# Reshaping a minibinder for an SRPBCC domain-containing protein

Our target is an SRPBCC domain-containing protein from Actinomycetota.

Target sequence, possibly one domain of the protein: MSHELRFERVFDAAPEEVFDALTHPDGLEEMYGLDEPGWIVQSGGEVRVGGLWRVAFGPSREELYRFVHKFGVIDRPRRIAYASKQTAPDGSSFETDVEITLEERDGKTLMTLVEKGFPSAGVRDLHEVGTPHAFDRVERFVRVRFSGERSGP

Starting minibinder sequence: MTERQRERVRRFREILRGGSPAFAVSVEAYLRRTEPAFEEALEAARSDEEFIAVLREFLRGLLNFQRRRGGAIPEEKIDAIVDRVIERVLE

In silico complex, binder last:
């Protein structure tokens, strides 16, 4: 059995808005952010079918994670799929396949993410722990870019 | 530490670093704060039971660190996650 993760989240936004955030280079970069002094997040590349998007992130230039997403499906506004090669600072790596689907639900968007190919159940479980935080940051990006109606400080 | 214990620490670290992007962020922040104390506790362990307890407490602390920083992990899931990771390390 492959080790896989299924994650669902409702966004208070239209499917097109969520899709556009998840296919915008800056929206993708939000998944790797941390509001902490010295944290590095740098990304670049192409978000298109057959394209590669890369991100380097970590607490210092000597301790960088490097991920590469190779997109196979970008079907606005419903479906995104990519292979993700995930390399730790020590050079160890693994690759997963990610599929994200977006469906309209009661004026909002239900996102379903399925990620397959984790090297162990332990890695899959720890991956799940951080997934909500990544999408909290994406949701903030969606609200800033498309709404502008957040509460003040 | 014994050679077997060193292998288990290596496997433990691989698992920690293989998590999600957002969890990887928390791992590095937590390690930056706690690595010396963790290393000292591993060196001070006098039995496999104490050694395993050090790993369990470190991971438990890391998961609580993530939770307090606004992570969505339910507190009740923490022990189950720790158990599964430790079982994998001990294989």
């Amino acid at each position: 059995m492959s080790h896989e993760l299924r994650f669902e989240r409702v966004f208070d936004a239209a499917p097109e808005e969520v899709f556009d955030a998840l296919t915008h280079p800056d929206g993708l970069e939000e998944m790797y952010g941390l509001d902490e002094p010295g944290w590095i997040v740098q990304s670049g590349g192409e978000v298109r079918v057959g394209g590669l998007w890369r991100v380097a992130f970590g607490p210092s230039r000597e301790e960088l994670y490097r991920f590469v997403h190779k997109f196979g499906v970008i079907d606005r506004p419903r479906r995104i799929a990519y292979a993700s090669k995930q390399t730790a600072p020590d050079g160890s790596s693994f690759e997963t396949d990610v599929e994200i689907t977006l469906e309209e639900r009661d004026g909002k968007t239900l996102m379903t993410l399925v990620e397959k190919g984790f090297p162990s159940a332990g890695v899959r479980d720890l991956h799940e722990v951080g997934t909500p935080h990544a999408f909290d940051r994406v949701e903030r990006f969606v609200r800033v870019r498309f709404s502008g109606e957040r509460s003040g400080p | 530490m014994t050679e077997r214990q060193r292998e288990r620490v290596r496997r433990f670290r691989e698992i920690l670093r293989g998590g999600s992007p957002a969890f990887a962020v928390s791992v590095e922040a937590y390690l930056r704060r706690t690595e010396p104390a963790f290393e000292e506790a591993l060196e001070a362990a006098r039995s496999d039971e104490e050694f395993i307890a050090v790993l369990r407490e470190f991971l438990r602390g890391l998961l609580n660190f993530q939770r307090r920083r606004g992570g969505a992990i339910p507190e009740e899931k923490i022990d189950a996650i720790v158990d599964r990771v430790i079982e994998r390390v001990l294989e």

Every structure and every change in binding here is a computer prediction, not a measurement.

## 1. Phe23Ser and Ala24Phe

We begin in the binder's second helix with Phe23Ser and Ala24Phe, a pair expected to hurt badly. In the starting design, our first reference, Phe23 rests against target Leu126 and Val129, while Ala24 meets target Tyr65.

The variant cannot be placed reliably on the target, so we have no new contacts to inspect. Serine probably leaves a hydrophobic patch uncovered, although the bulk added at position 24 could also matter. We keep the reference.

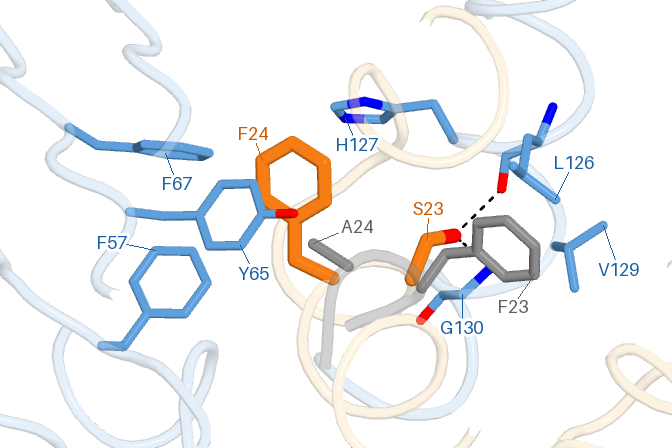
Phe23Ser and Ala24Phe are shown with old side chains in gray, new ones in orange, and target residues, including Tyr65, Leu126 and Val129, in blue. Each close-up shows one of several predicted models, with close polar atoms joined by dashes; the discussion ignores those that don't recur across predictions.

## 2. Phe23Leu, Ala24Val and Lys77Glu

Now take Phe23Leu, Ala24Val and Lys77Glu, which together are disfavored by the calculation. Again, no dependable arrangement emerges. Leucine is hydrophobic but may cover target Leu126 and Val129 less fully than a ring, and valine suits a helix less well than alanine. Binder Lys77, in helix 4, has no consistent partner to lose, though reversing its charge could contribute. The reference stands.

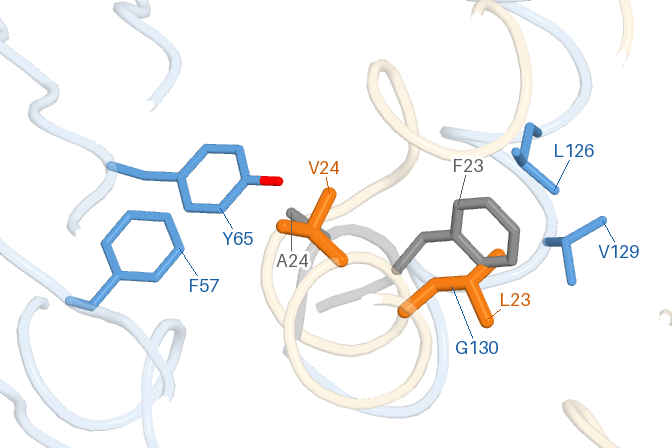
Phe23Leu and Ala24Val appear with target Phe57, Tyr65, Leu126 and Val129.

## 3. Gly18Ser, Lys77Arg and Arg84Asn

This step combines Gly18Ser, Lys77Arg and Arg84Asn, and it is predicted to stabilize the complex. In helix 1, where glycine only grazed the surface, binder Ser18 settles against target Val123. In helix 4, Arg77 forms salt bridges to target Asp125 and Glu128.

Look also at binder position 84. Arginine paired with target Asp125 but sat near the positive target Arg124. Asparagine hydrogen-bonds to that same aspartate and touches target Ala121, with no like charge to repel. Better charge matching is a plausible explanation, but we cannot divide the credit. All three substitutions enter the reference.

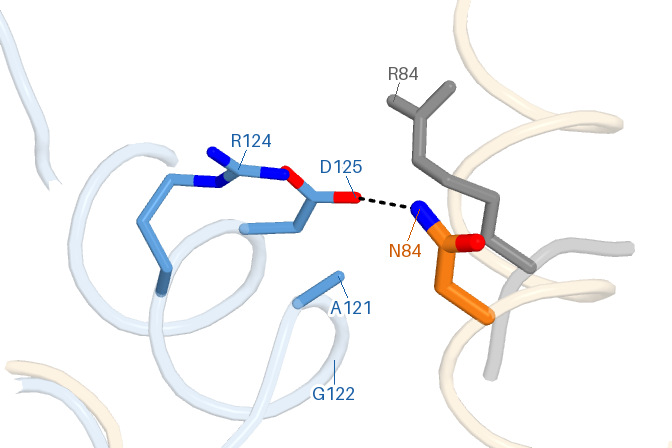
Arg84Asn is shown beside target Ala121, Arg124 and Asp125.

## 4. Phe23Met, Ala24His and Leu63Ile

Phe23Met, Ala24His and Leu63Ile are together expected to hurt. Binder Met23 keeps target Val129 but lets go of Leu126, and Ile63, in helix 3, loses leucine's contact with target Val129. Binder Ala72 also leaves target Pro132.

Notice that His24 reaches more of the target, adding Trp39 and Pro59 to Tyr65. That apparently fails to offset the thinner packing around target Val129, and we discard the set.

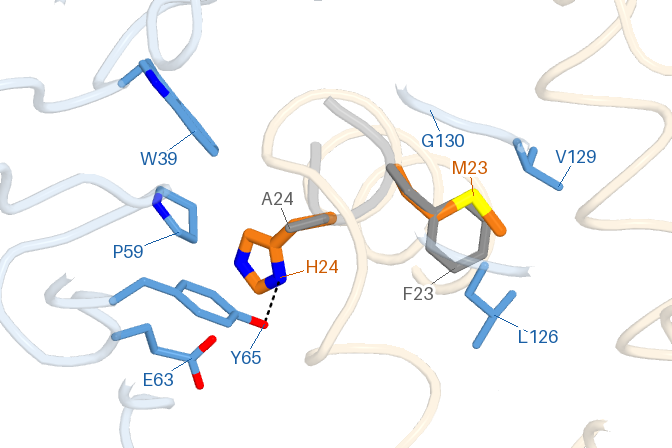
Ala24His and Phe23Met appear with target Trp39, Pro59, Tyr65, Leu126 and Val129.

## 5. Arg69His, Ala72Pro and Ile73Tyr

In helix 3 and the following loop, Arg69His, Ala72Pro and Ile73Tyr are predicted to destabilize the complex greatly. Binder Arg69 had a salt bridge to target Glu36, whereas the shorter histidine merely brushes target His133. Pro72 loses target Pro132, and Tyr73 retains target Val129 but not Glu128.

Binder residues 20 to 22 lose contacts too, suggesting that the disturbance spreads across the interface. None of these substitutions is kept.

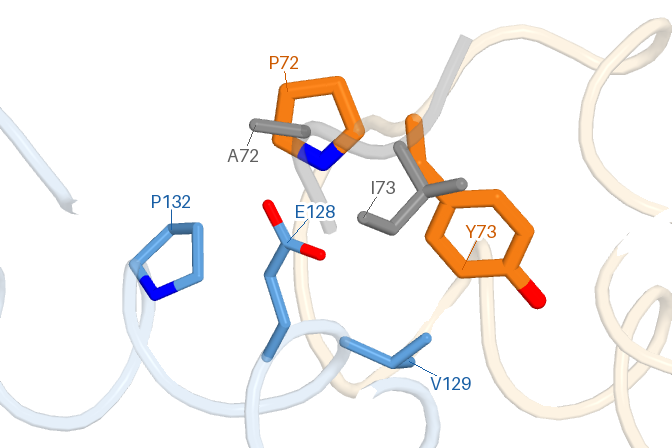
Ile73Tyr and Ala72Pro are drawn with target Glu128, Val129 and Pro132.

## 6. Gly19Glu

Here is a single substitution, Gly19Glu, and the calculation strongly disfavors it. Binder Gly19 sits in the loop between helices 1 and 2, just skimming target Leu126 and His127. With glutamate, the model finds no convincing placement.

Why should such a light contact matter? Perhaps there is no room for a charged side chain, or the loop needs glycine's backbone freedom. Glycine stays.

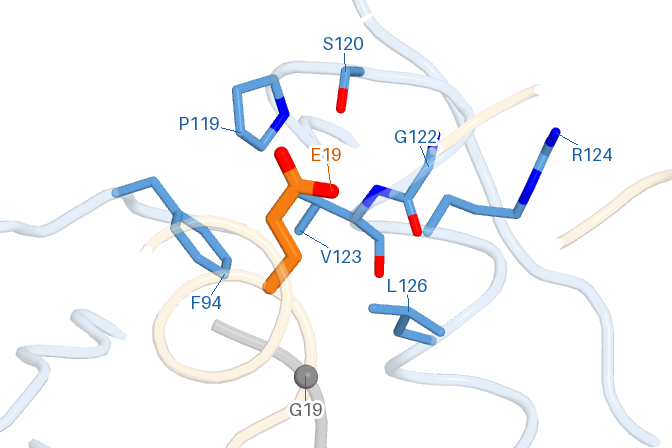
Gly19Glu, overlaid on the earlier design's pose, is shown with target Phe94, Val123 and Leu126.

## 7. Phe23Ala

Phe23Ala, on its own, is expected to hurt severely. It removes the ring that lay across target Leu126 and Val129, and the binder no longer has a trustworthy docking position. Because nothing else changes, this step shows that Phe23 itself matters to the prediction, most likely as a hydrophobic anchor. We retain it.

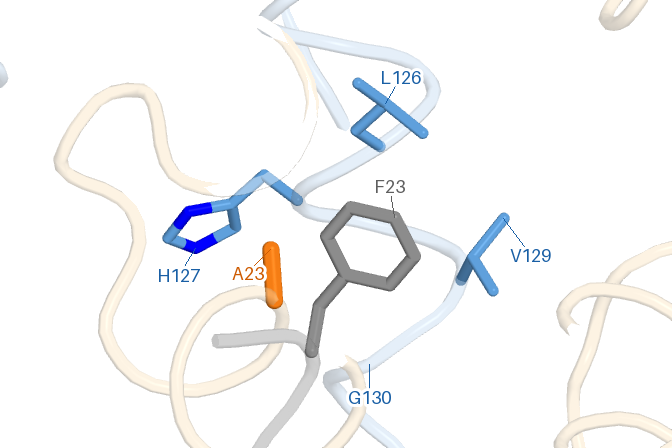
Phe23Ala appears beside target Leu126, His127, Val129 and Gly130.

## 8. Gln66His

Next comes Gln66His in helix 3, which is strongly favored by the calculation. Glutamine touched target Val129 and hydrogen-bonded to its backbone; histidine, in this model, simply lies against that residue. Elsewhere, binder Glu14 reaches target Ser92 and binder Arg88 bonds to the backbone of target Pro119, while contacts with target Phe67 and Glu128 slip.

A rigid ring may fit this site better, but the contacts do not explain so large a gain. His66 joins the reference.

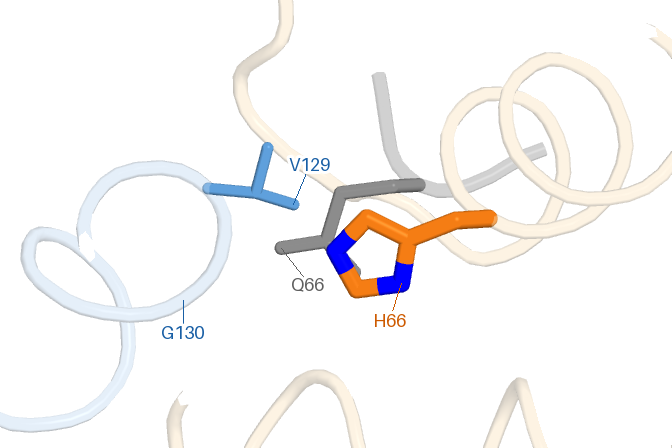
Gln66His is shown with target Val129 and Gly130.

## 9. Gly19Ser, Val85Phe and Arg88Trp

With Gly19Ser, Val85Phe and Arg88Trp, the prediction is a large destabilization. Binder Ser19 does gain contacts, meeting target Phe67 and hydrogen-bonding to target His127. In helix 4, however, Phe85 loses target Gly122 and Trp88 loses target Pro119. Binder Ser18 and Ala24 also part from target Val123 and Tyr65, respectively.

Added bulk in the loop, the helix or both may be nudging the binder out of place. The reference is unchanged.

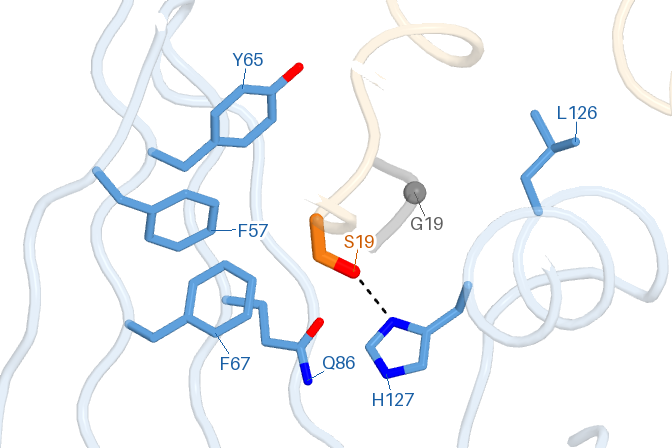
Gly19Ser is drawn among target Phe57, Phe67, Leu126 and His127.

## 10. Ala24Leu and Gly70Arg

Ala24Leu with Gly70Arg is expected to help. Alanine reached only target Tyr65, and leucine extends to target Phe57 as well, setting a hydrophobic side chain against aromatic rings. In helix 3, Arg70 lies along target His133, where glycine had no lasting contact.

Binder Ser18 and Ser20 gain backbone hydrogen bonds with target His127 and Leu126, although binder Glu14 and Arg17 give up hydrogen bonds. Either substitution could drive the gain, and we carry both forward.

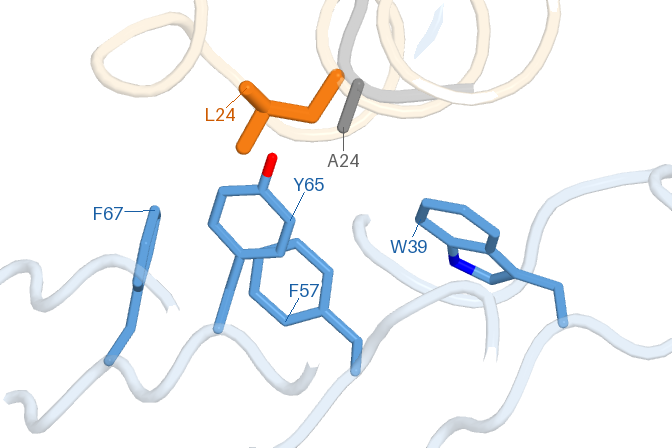
Ala24Leu appears with target Trp39, Phe57, Tyr65 and Phe67.

## 11. Ala29Leu, Arg33Glu and Arg88Ala

Ala29Leu, Arg33Glu and Arg88Ala are jointly favored by the calculation. In helix 2, position 29 hardly reaches target Glu36 before or after, and position 33 has no regular partner in either model. In helix 4, Ala88 only grazes target Ser120, which arginine leaned on.

These local contacts do not explain the result. The effect may be indirect, since binder Leu63 now meets target Val129 and binder Arg70 hydrogen-bonds to target His133. This becomes our reference.

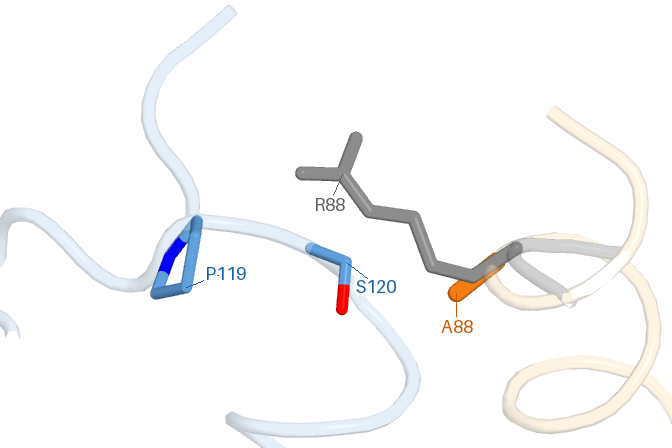
Arg88Ala is shown beside target Pro119 and Ser120.

## 12. Leu24Gln and Arg70Leu

What about Leu24Gln with Arg70Leu? The pair is predicted to destabilize the complex sharply. Binder Gln24 hydrogen-bonds to target Tyr65 but abandons Phe57. Leu70 still touches target His133, yet cannot supply arginine's hydrogen bond to it or the salt bridge to target Asp35. Binder Ser18 and Ser20 lose hydrogen bonds as well.

Both sites seem mismatched, with a polar group among aromatic rings and a nonpolar one near a charge. We keep Leu24 and Arg70.

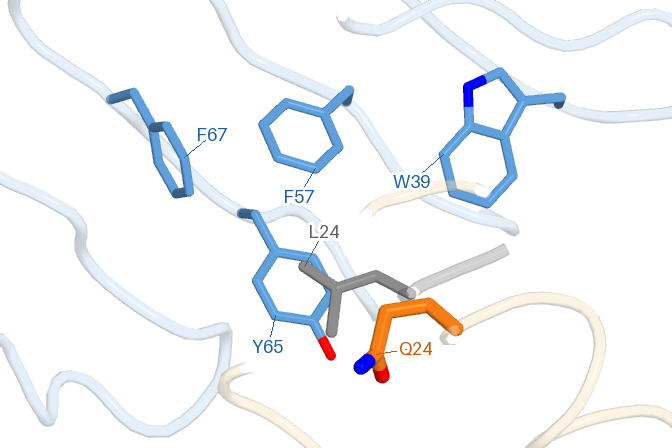
Leu24Gln is drawn with target Trp39, Phe57, Tyr65 and Phe67.

## 13. Leu16Glu, Phe23Tyr and Arg69Tyr

Leu16Glu, Phe23Tyr and Arg69Tyr are expected to hurt as a group. Binder position 16, in helix 1, remains at the fringe of target Leu126, and Tyr23 preserves the contacts with target Leu126 and Val129. Tyr69 replaces the salt bridge to target Glu36 with a hydrogen bond, while binder Glu28 loses its bond to target Tyr65.

The missing charge pair, or a hydroxyl near hydrophobic surface, could be responsible, but this step cannot tell us. The reference holds.

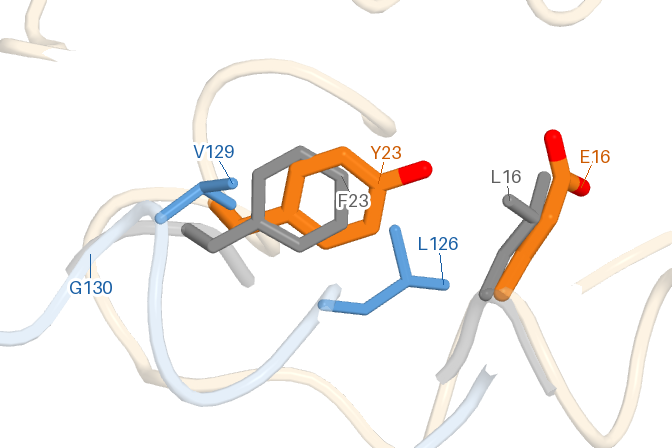
Phe23Tyr and Leu16Glu appear with target Leu126, Val129 and Gly130.

## 14. Val25Ile

Val25Ile, in helix 2, is predicted to leave binding essentially unchanged. Both side chains sit against target Glu36 and Trp39, so the extra carbon finds no new partner. Binder Arg70 loses its hydrogen bond to target His133 at little apparent cost. We stay with valine.

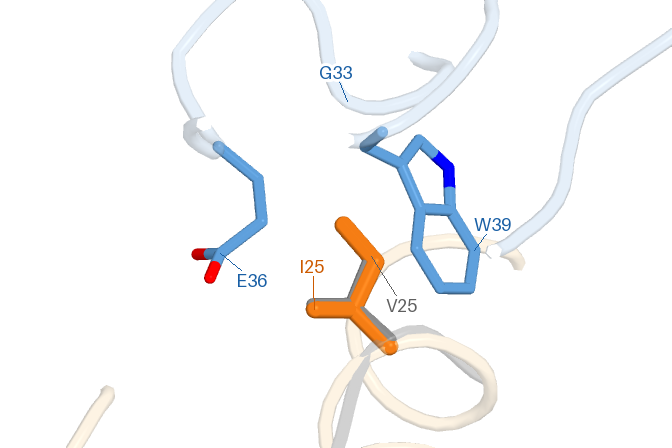
Val25Ile is shown with target Gly33, Glu36 and Trp39.

## 15. Pro21Lys and Leu24Phe

Pro21Lys and Leu24Phe are heavily disfavored by the calculation. Binder Pro21, at the start of helix 2, nestles among target Tyr32, Phe57 and Phe67. Lysine trades target Phe67 for Met31, and Phe24 adds target Trp39. Meanwhile, binder Glu28 loses that tryptophan, and binder Ser18 loses its hydrogen bond to target His127.

A charge in the aromatic cluster may be costly, or the larger ring may crowd its neighbors. Neither substitution is kept.

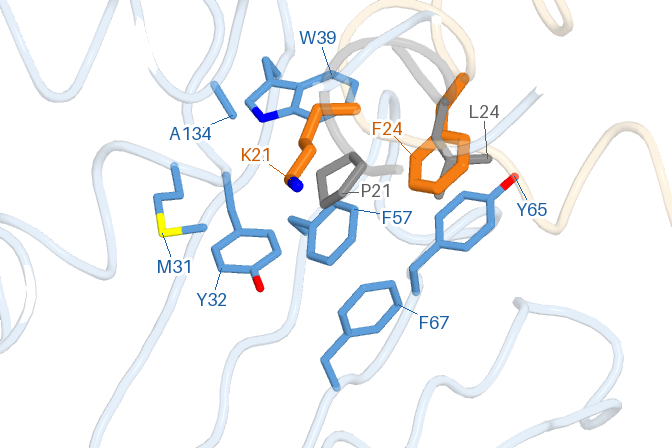
Pro21Lys and Leu24Phe appear among target Met31, Tyr32, Trp39, Phe57 and Phe67.

## What this target wants from a binder

The best design is the reference from step 11, predicted to bind far better than the start. It carries Gly18Ser, Ala24Leu, Ala29Leu, Arg33Glu, Gln66His, Gly70Arg, Lys77Arg, Arg84Asn and Arg88Ala.

Final sequence: MTERQRERVRRFREILRSGSPAFLVSVELYLRETEPAFEEALEAARSDEEFIAVLREFLRGLLNFHRRRRGAIPEERIDAIVDNVIEAVLE

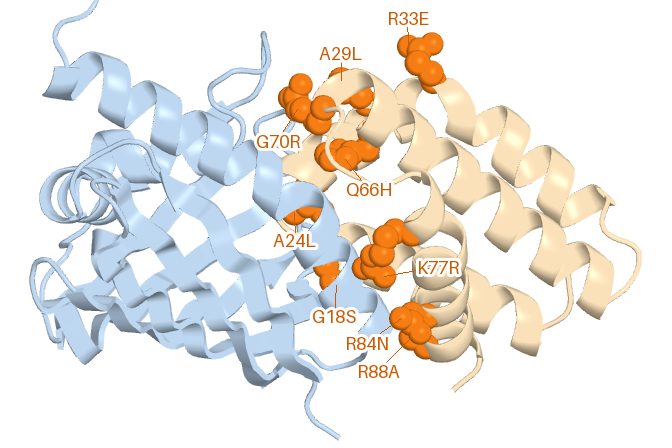
The final complex shows the target in pale blue and the binder in pale orange, with side chains that differ from the start as orange spheres.

At the center, the predictions favor a close hydrophobic fit. Binder Phe23 covers target Leu126 and Val129, while binder Pro21 and Leu24 meet the target's aromatic cluster around Phe57. Beside them, the favored design keeps glycine at 19 between hydrogen-bonding serines. Binder His66, against target Val129, is the one gain traced to a single substitution.

Around that center, the predictions favor complementary charge: binder Arg69 with target Glu36, Arg70 with target Asp35, and Arg77 with target Asp125 and Glu128. Near the positive target Arg124, the binder carries a neutral Asn84. These preferences come from grouped substitutions, so each is less certain.

The calculation argues most directly against stripping the ring from Phe23 or putting glutamate at position 19. Grouped steps also caution against other replacements for Phe23, lysine at 21, polar or aromatic residues at 24, and giving up the arginines at 69 and 70. Be wary, too, of a new contact that comes at the expense of its neighbors.